# Side-chain edits in a minibinder against SdhE

The target is the FAD assembly factor SdhE from Burkholderiales. Its binding site is mostly helical, with hydrophobic L46, L50, F51 and L87 among charged residues such as E47, D49, E53, R54 and R89.

Target sequence: MTPPAAPSALPPQGGAPSGPAEPDPRRLLGSTDLSRLKWRCRRGLLENDLFIERFFQRHEASLTNRHADGMAVLMDLADNDLLDLLLCRREPEGELHRPEVIEVLGMLRARPPASAPAAP

Starting binder, 67 residues: SGDDDEERRRERRYYEILLELLEESIPILREELRRPGIDDDERRYLRRRLERAEELLRELERRMNRQ

The two are predicted to dock like this:
């Protein structure tokens, strides 16, 4: 059982950006791309799915192509490896030490913004 | 041993992270279940998810209180 294949998310390295062929990393995901990302992010381990659902609930209106790229990297991990990162048992290293991965991992880990804490 | 104490502290930290996640997720799931226009498949999915989340919350609270 495999999720549908996502389009390649490997942007070209270096050089001046030009041409409309490459997705702008700051552009908001359209509804089709957002739905595809949500489908790709479905897991089988409850804890992972709850982190991911919270992430989308909090952030989906502001997700960009860069966020989708970072999520895709994390979603290639096995469930237990992803959970270790989400629980802060490990920090992103090696292939995971990428700015887009670090950004979305922080968003996955974060509690609601501190400006409205209701809990003690 | 210090390793046993450190493992206990790490385990408690992991429970605390999951507890915070569940305290945030469960109200969201309940709100989504109340959304007007929710279709039957989505309602079934969310209800099942909420049920499992509430079970995990009870288990974590039990483990945290035993410590």
């Amino acid at each position: 059982m495999t999720p549908p294949a996502a389009p390649s998310a490997l942007p070209p390295q270096g050089g001046a950006p030009s041409g409309p062929a490459e997705p702008d990393p700051r552009r908001l995901l359209g509804s089709t791309d957002l739905s595809r990302l949500k489908w790709r992010c479905r897991r089988g381990l409850l804890e992972n799915d709850l982190f991911i659902e919270r992430f989308f609930q909090r952030h989906e209106a502001s997700l960009t192509n860069r966020h989708a790229d970072g999520m895709a990297v994390l979603m290639d991990l096995a469930d237990n490896d992803l959970l270790d990162l989400l629980l802060c048992r490990r920090e992103p290293e090696g292939e995971l030490h990428r700015p887009e991965v670090i950004e979305v991992l922080g968003m996955l880990r974060a509690r609601p913004p501190a400006s409205a804490p209701a809990a003690p | 041993s210090g390793d046993d104490d450190e493992e206990r502290r790490r385990e408690r930290r992991y429970y605390e992270i999951l507890l915070e996640l569940l305290e945030e997720s469960i109200p969201i799931l309940r709100e989504e279940l109340r959304r007007p226009g929710i279709d039957d498949d989505e309602r079934r999915y969310l209800r099942r998810r909420l049920e499992r989340a509430e079970e995990l919350l009870r288990e974590l609270e039990r483990r945290m209180n035993r410590q």

Nothing here was measured: all structures and effects on binding are model predictions. Each variant is made from, and compared with, the baseline, meaning the best design so far. All edits are in the binder.

## 1. R13L/I17K/L22Q

R13L/I17K/L22Q makes predicted binding much weaker. In helix 1, R13 only grazes target C88, whereas I17 rests on target F51 and L87, and L22 on target L50. The variant has no reliable bound structure. Polar side chains probably suit these hydrophobic surfaces poorly, although no single edit can be blamed.

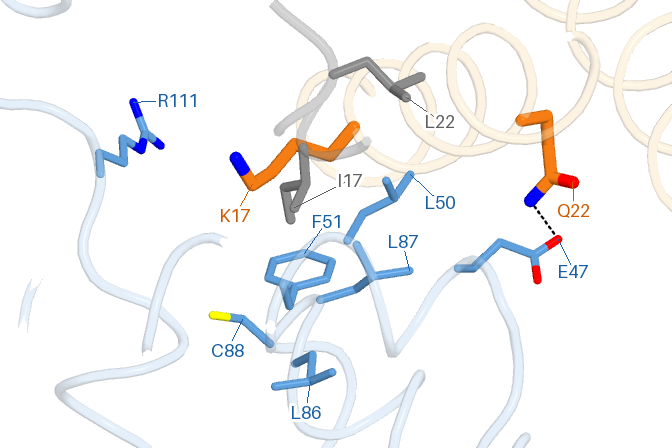
I17K and L22Q near target L50, F51 and L87, with old side chains gray, new ones orange and target residues blue. Each close-up shows one of several predicted models, with close polar atoms joined by dashes; the text counts only contacts that most of the models share.

## 2. E24L

The E24L variant is predicted to bind far more weakly. E24, in helix 1, lies against target R54 and forms a salt bridge with it. Leucine cannot pair with that charge, which may be why the model finds no dependable placement for this binder.

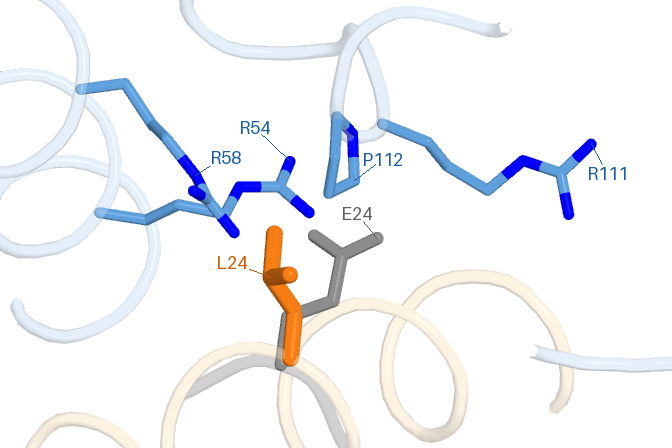
E24L laid onto the baseline pose, near target R54 and R58.

## 3. E24R

With E24R, computed binding goes down sharply. The position's acidic partner for target R54 becomes a like charge, and no convincing complex emerges. Repulsion may compound the loss of the salt bridge.

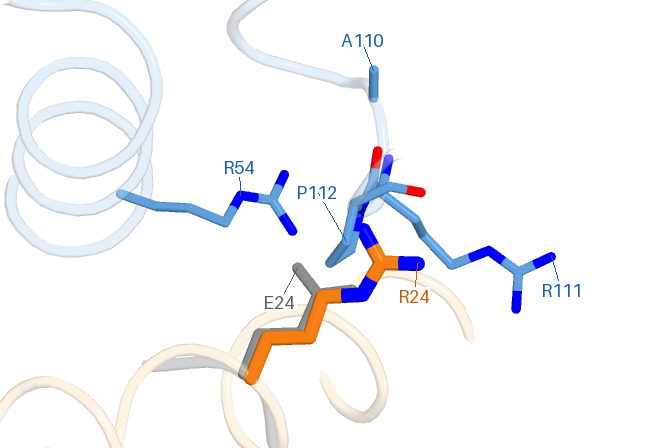
E24R laid onto the baseline pose, near target R54 and R111.

## 4. E24A

E24A is expected to hurt binding, though less severely. Alanine keeps no lasting contact with the target and the binder shifts: its L18 leaves target L87, and its R49 stops packing against target L46 and E53. In this background, the glutamate appears to help hold the binder in position.

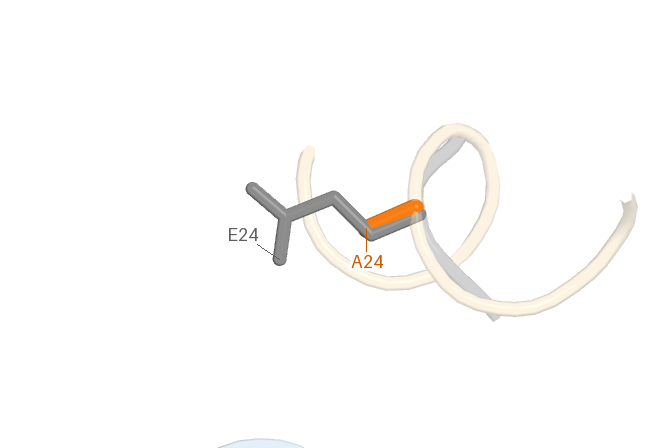
E24A with the old binder laid onto the new pose, and no target residue close enough to draw.

## 5. Y45R

Y45R strengthens predicted binding and becomes the baseline. In helix 2, Y45 only brushes target R42 and E53. The arginine sits near the like charge of target R42, and binder L22 loses its contact with target L50. These contacts do not explain the gain.

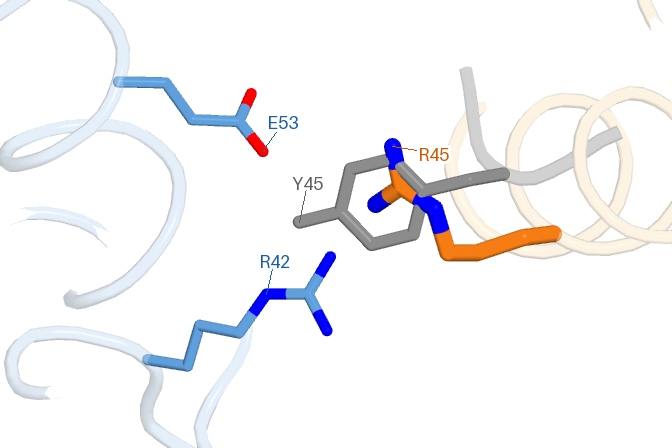
Y45R beside target R42 and E53.

## 6. A53Y

The modelled interaction gets much weaker with A53Y. A53, in helix 2, just reaches target L46. Tyrosine lies against target L46 and L50 and hydrogen-bonds to target E53, while binder L22 regains target L50. The ring may be too bulky for this position, but the contacts themselves reveal no cause: adding contacts need not improve a design.

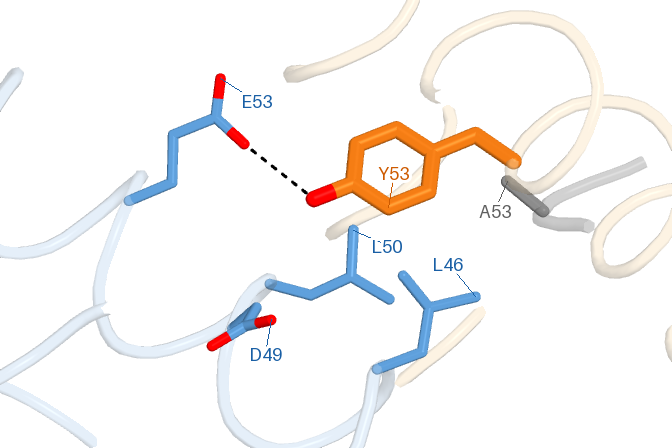
A53Y among target L46, D49, L50 and E53.

## 7. I17E/E20I/A53V

Together, I17E/E20I/A53V lower computed binding greatly. I17 had covered target F51 and L87, while E20 and A53 had only marginal contact with target P112 and L46, respectively. No trustworthy complex results. As in variant 1, a charge at position 17 faces hydrophobic residues, a plausible cause that neither variant isolates.

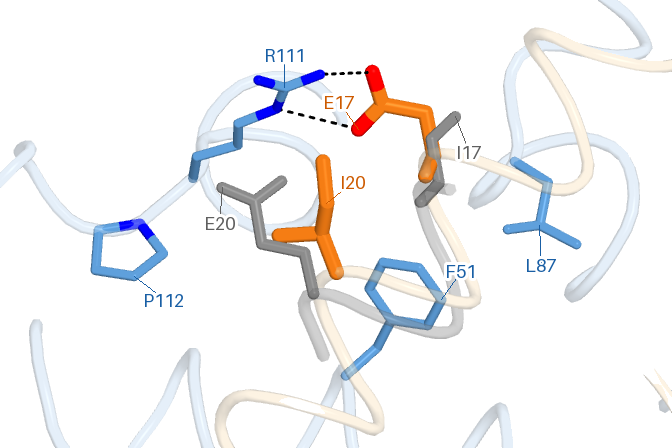
I17E and E20I near target F51, L87, R111 and P112.

## 8. L18F

L18F is predicted to weaken binding severely. L18, in helix 1, fits against target E47 and L87; with phenylalanine, the binder's placement becomes uncertain. The larger ring may not be accommodated in this baseline's arrangement.

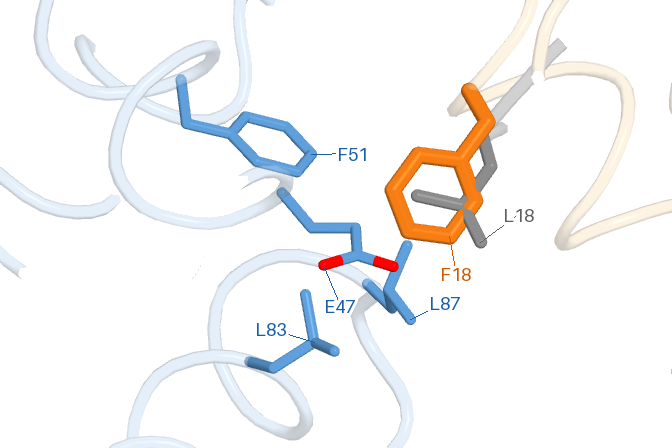
L18F near target E47, F51, L83 and L87.

## 9. Y14E/E24L/L56F

The Y14E/E24L/L56F variant is predicted to bind more tightly, and all three edits are carried forward. In helix 1, Y14 lay against target R89; glutamate instead forms a salt bridge with it and touches target L87. L24 gives up the salt bridges that E24 made to target R54 and R58 but stays against R54. In helix 2, L56 touched target E47, and F56 extends over target L46 and L50 as well.

Elsewhere, binder L22 recovers target L50 and binder S25 hydrogen-bonds to target E53. Binder I17 and L18 lose target L87, and binder R52 loses target L46. E24L was harmful alone in variant 2, so the new charge pair and broader hydrophobic coverage may compensate for it, but the individual contributions are unresolved.

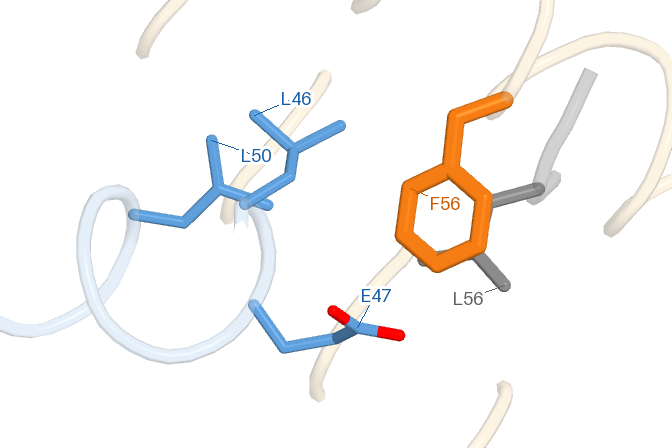
L56F beside target L46, E47 and L50.

## 10. L18F

On the new baseline, L18F raises computed binding and is kept. Here L18 touches only target E47, whereas phenylalanine also reaches target F51 and L87. The contrast with variant 8 suggests that the intervening edits left room near L87 that a ring can fill. The value of an edit can depend on its neighbours.

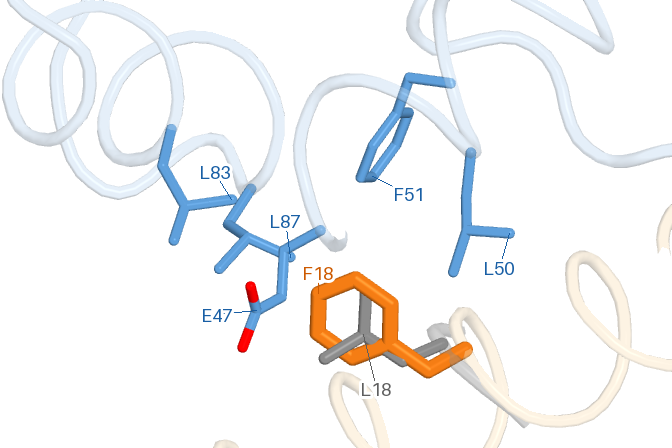
L18F among target E47, F51 and L87.

## 11. E20L/L22S/F56L

Predicted binding is much weaker for E20L/L22S/F56L. The edits remove the E20 salt bridge to target R111, make the L22 contact with target L50 small and polar, and take away the ring covering target L46, E47 and L50. The model cannot settle on a complex, and any of these losses could contribute.

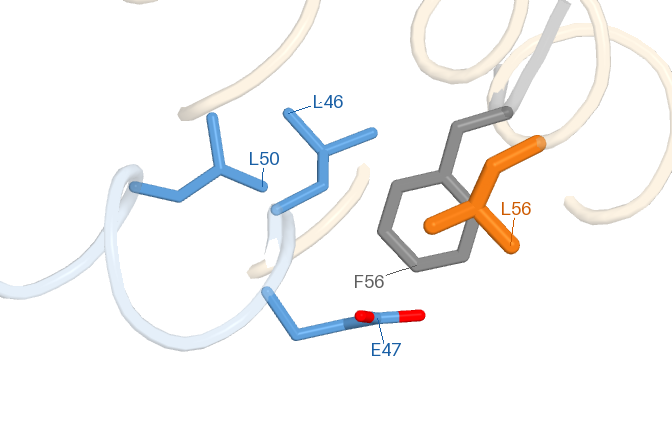
F56L near target L46, E47 and L50.

## 12. L21I

L21I is expected to hurt binding badly. L21, in helix 1, nestles among target L50, F51 and R54, and the isoleucine variant has no well-defined binding mode. The two residues match in size and hydrophobicity, so shape is the likely issue: isoleucine branches closer to the backbone.

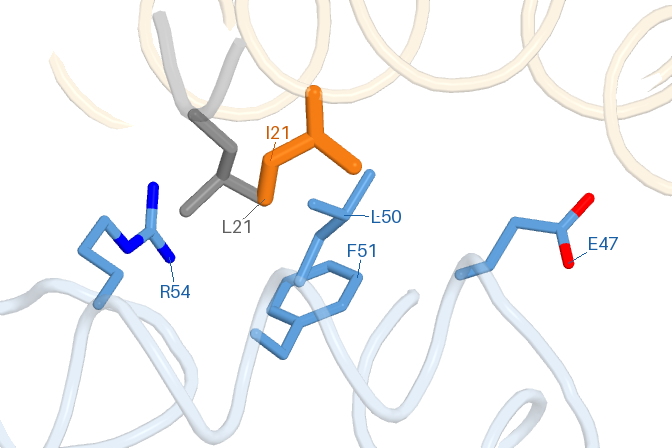
L21I near target L50, F51 and R54.

## 13. E20Y/R49Q/R52Y

With E20Y/R49Q/R52Y, the modelled interaction weakens greatly. In the baseline, E20 pairs with target R111; on helix 2, R49 forms salt bridges with target D49 and E53, and R52 again leans on target L46. The variant cannot be placed reliably. Neutralising these charges probably costs electrostatic complementarity, though the effects are not separable.

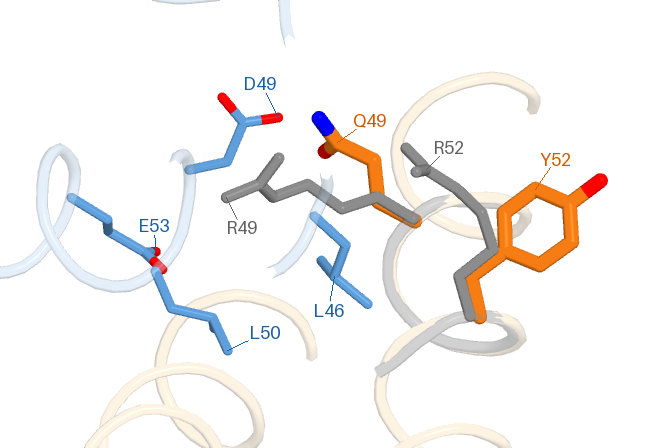
R49Q and R52Y laid onto the baseline pose, near target L46, D49 and E53.

## 14. Q67L

Q67L leaves predicted binding essentially unchanged and is not adopted. Neither glutamine nor leucine at the binder's C-terminal end stays in touch with the target, consistent with the lack of effect.

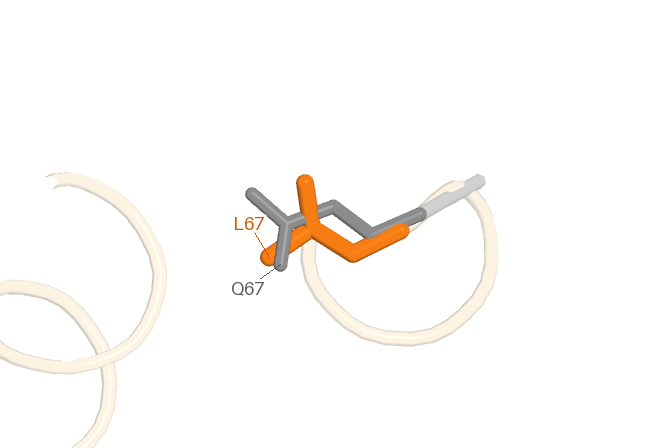
Q67L with the old binder laid onto the new pose, and no target residue close enough to draw.

## 15. L22A

Computed binding falls steeply with L22A. Leucine sits against target L50, which alanine hardly reaches. This single edit suggests that hydrophobic bulk matters at position 22, in keeping with variants 1 and 11.

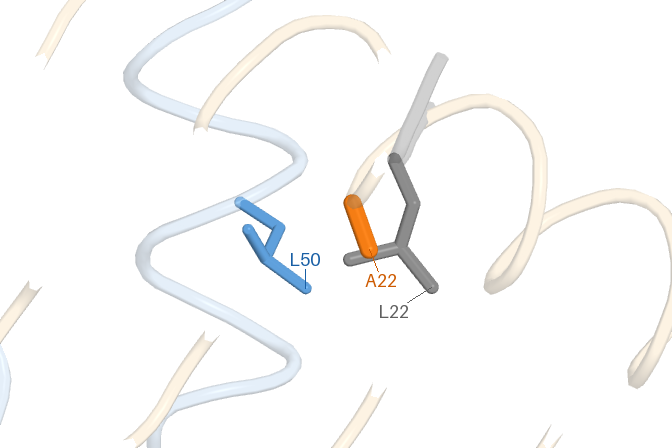
L22A beside target L50.

## 16. E54I

E54I is predicted to bind about as well as the baseline, which is retained. This helix 2 position makes no sustained target contact with either side chain, so its charge appears unimportant to the interface.

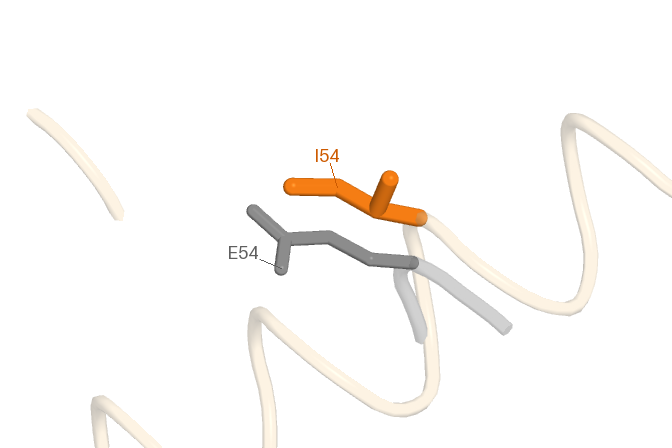
E54I, with no target residue close enough to draw.

## 17. D41G

D41G makes little difference to computed binding and is not carried forward. Glycine tends to destabilise helices, but this position lies near the start of helix 2, and neither residue engages the target.

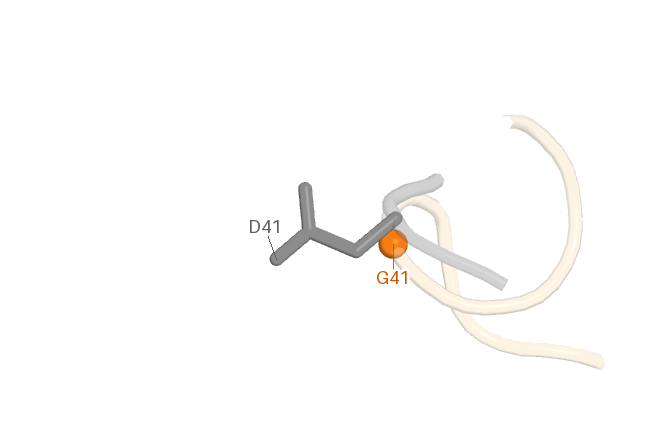
D41G, with no target residue close enough to draw.

## Final design and what the predictions favor

The best design is variant 10, carrying Y14E/L18F/E24L/Y45R/L56F. Its modelled interface is well defined, and it is predicted to bind far more tightly than the starting binder.

Final sequence: SGDDDEERRRERREYEIFLELLELSIPILREELRRPGIDDDERRRLRRRLERAEEFLRELERRMNRQ

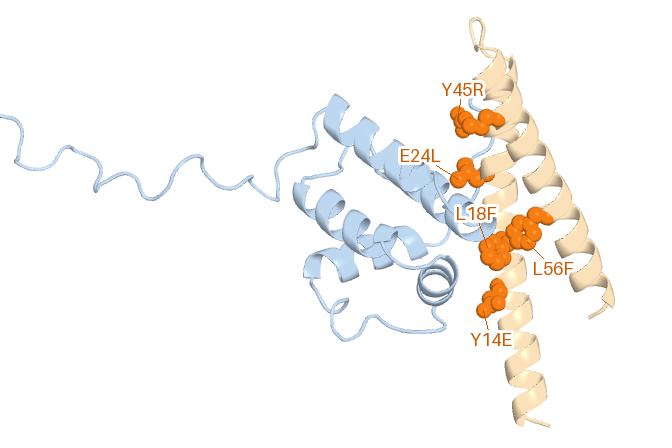
The final complex, with the target pale blue, the binder pale orange and the changed side chains as orange spheres.

The predictions favor hydrophobic coverage of target L46, L50, F51 and L87 by binder I17, F18, L21, L22 and F56. Single edits support leucine specifically at 21 and more bulk than alanine at 22. Phenylalanine at 18 is favored only after Y14E/E24L/L56F.

Around this core, the favored design matches the target's polar groups: binder E14 with target R89, binder E20 with target R111, binder R49 with target D49 and E53, and binder S25 with target E53. None of these pairings is tested alone. Position 24, facing target R54, favors glutamate in the starting background and accepts leucine alongside E14 and F56. Arginine is preferred to tyrosine at binder 45, for reasons that remain unclear.

The predictions argue against isoleucine at binder 21, alanine at 22, tyrosine at 53 and lone replacement of E24, and less directly against a charge at 17. Edits at binder 41, 54 and 67, away from the interface, offer no expected gain.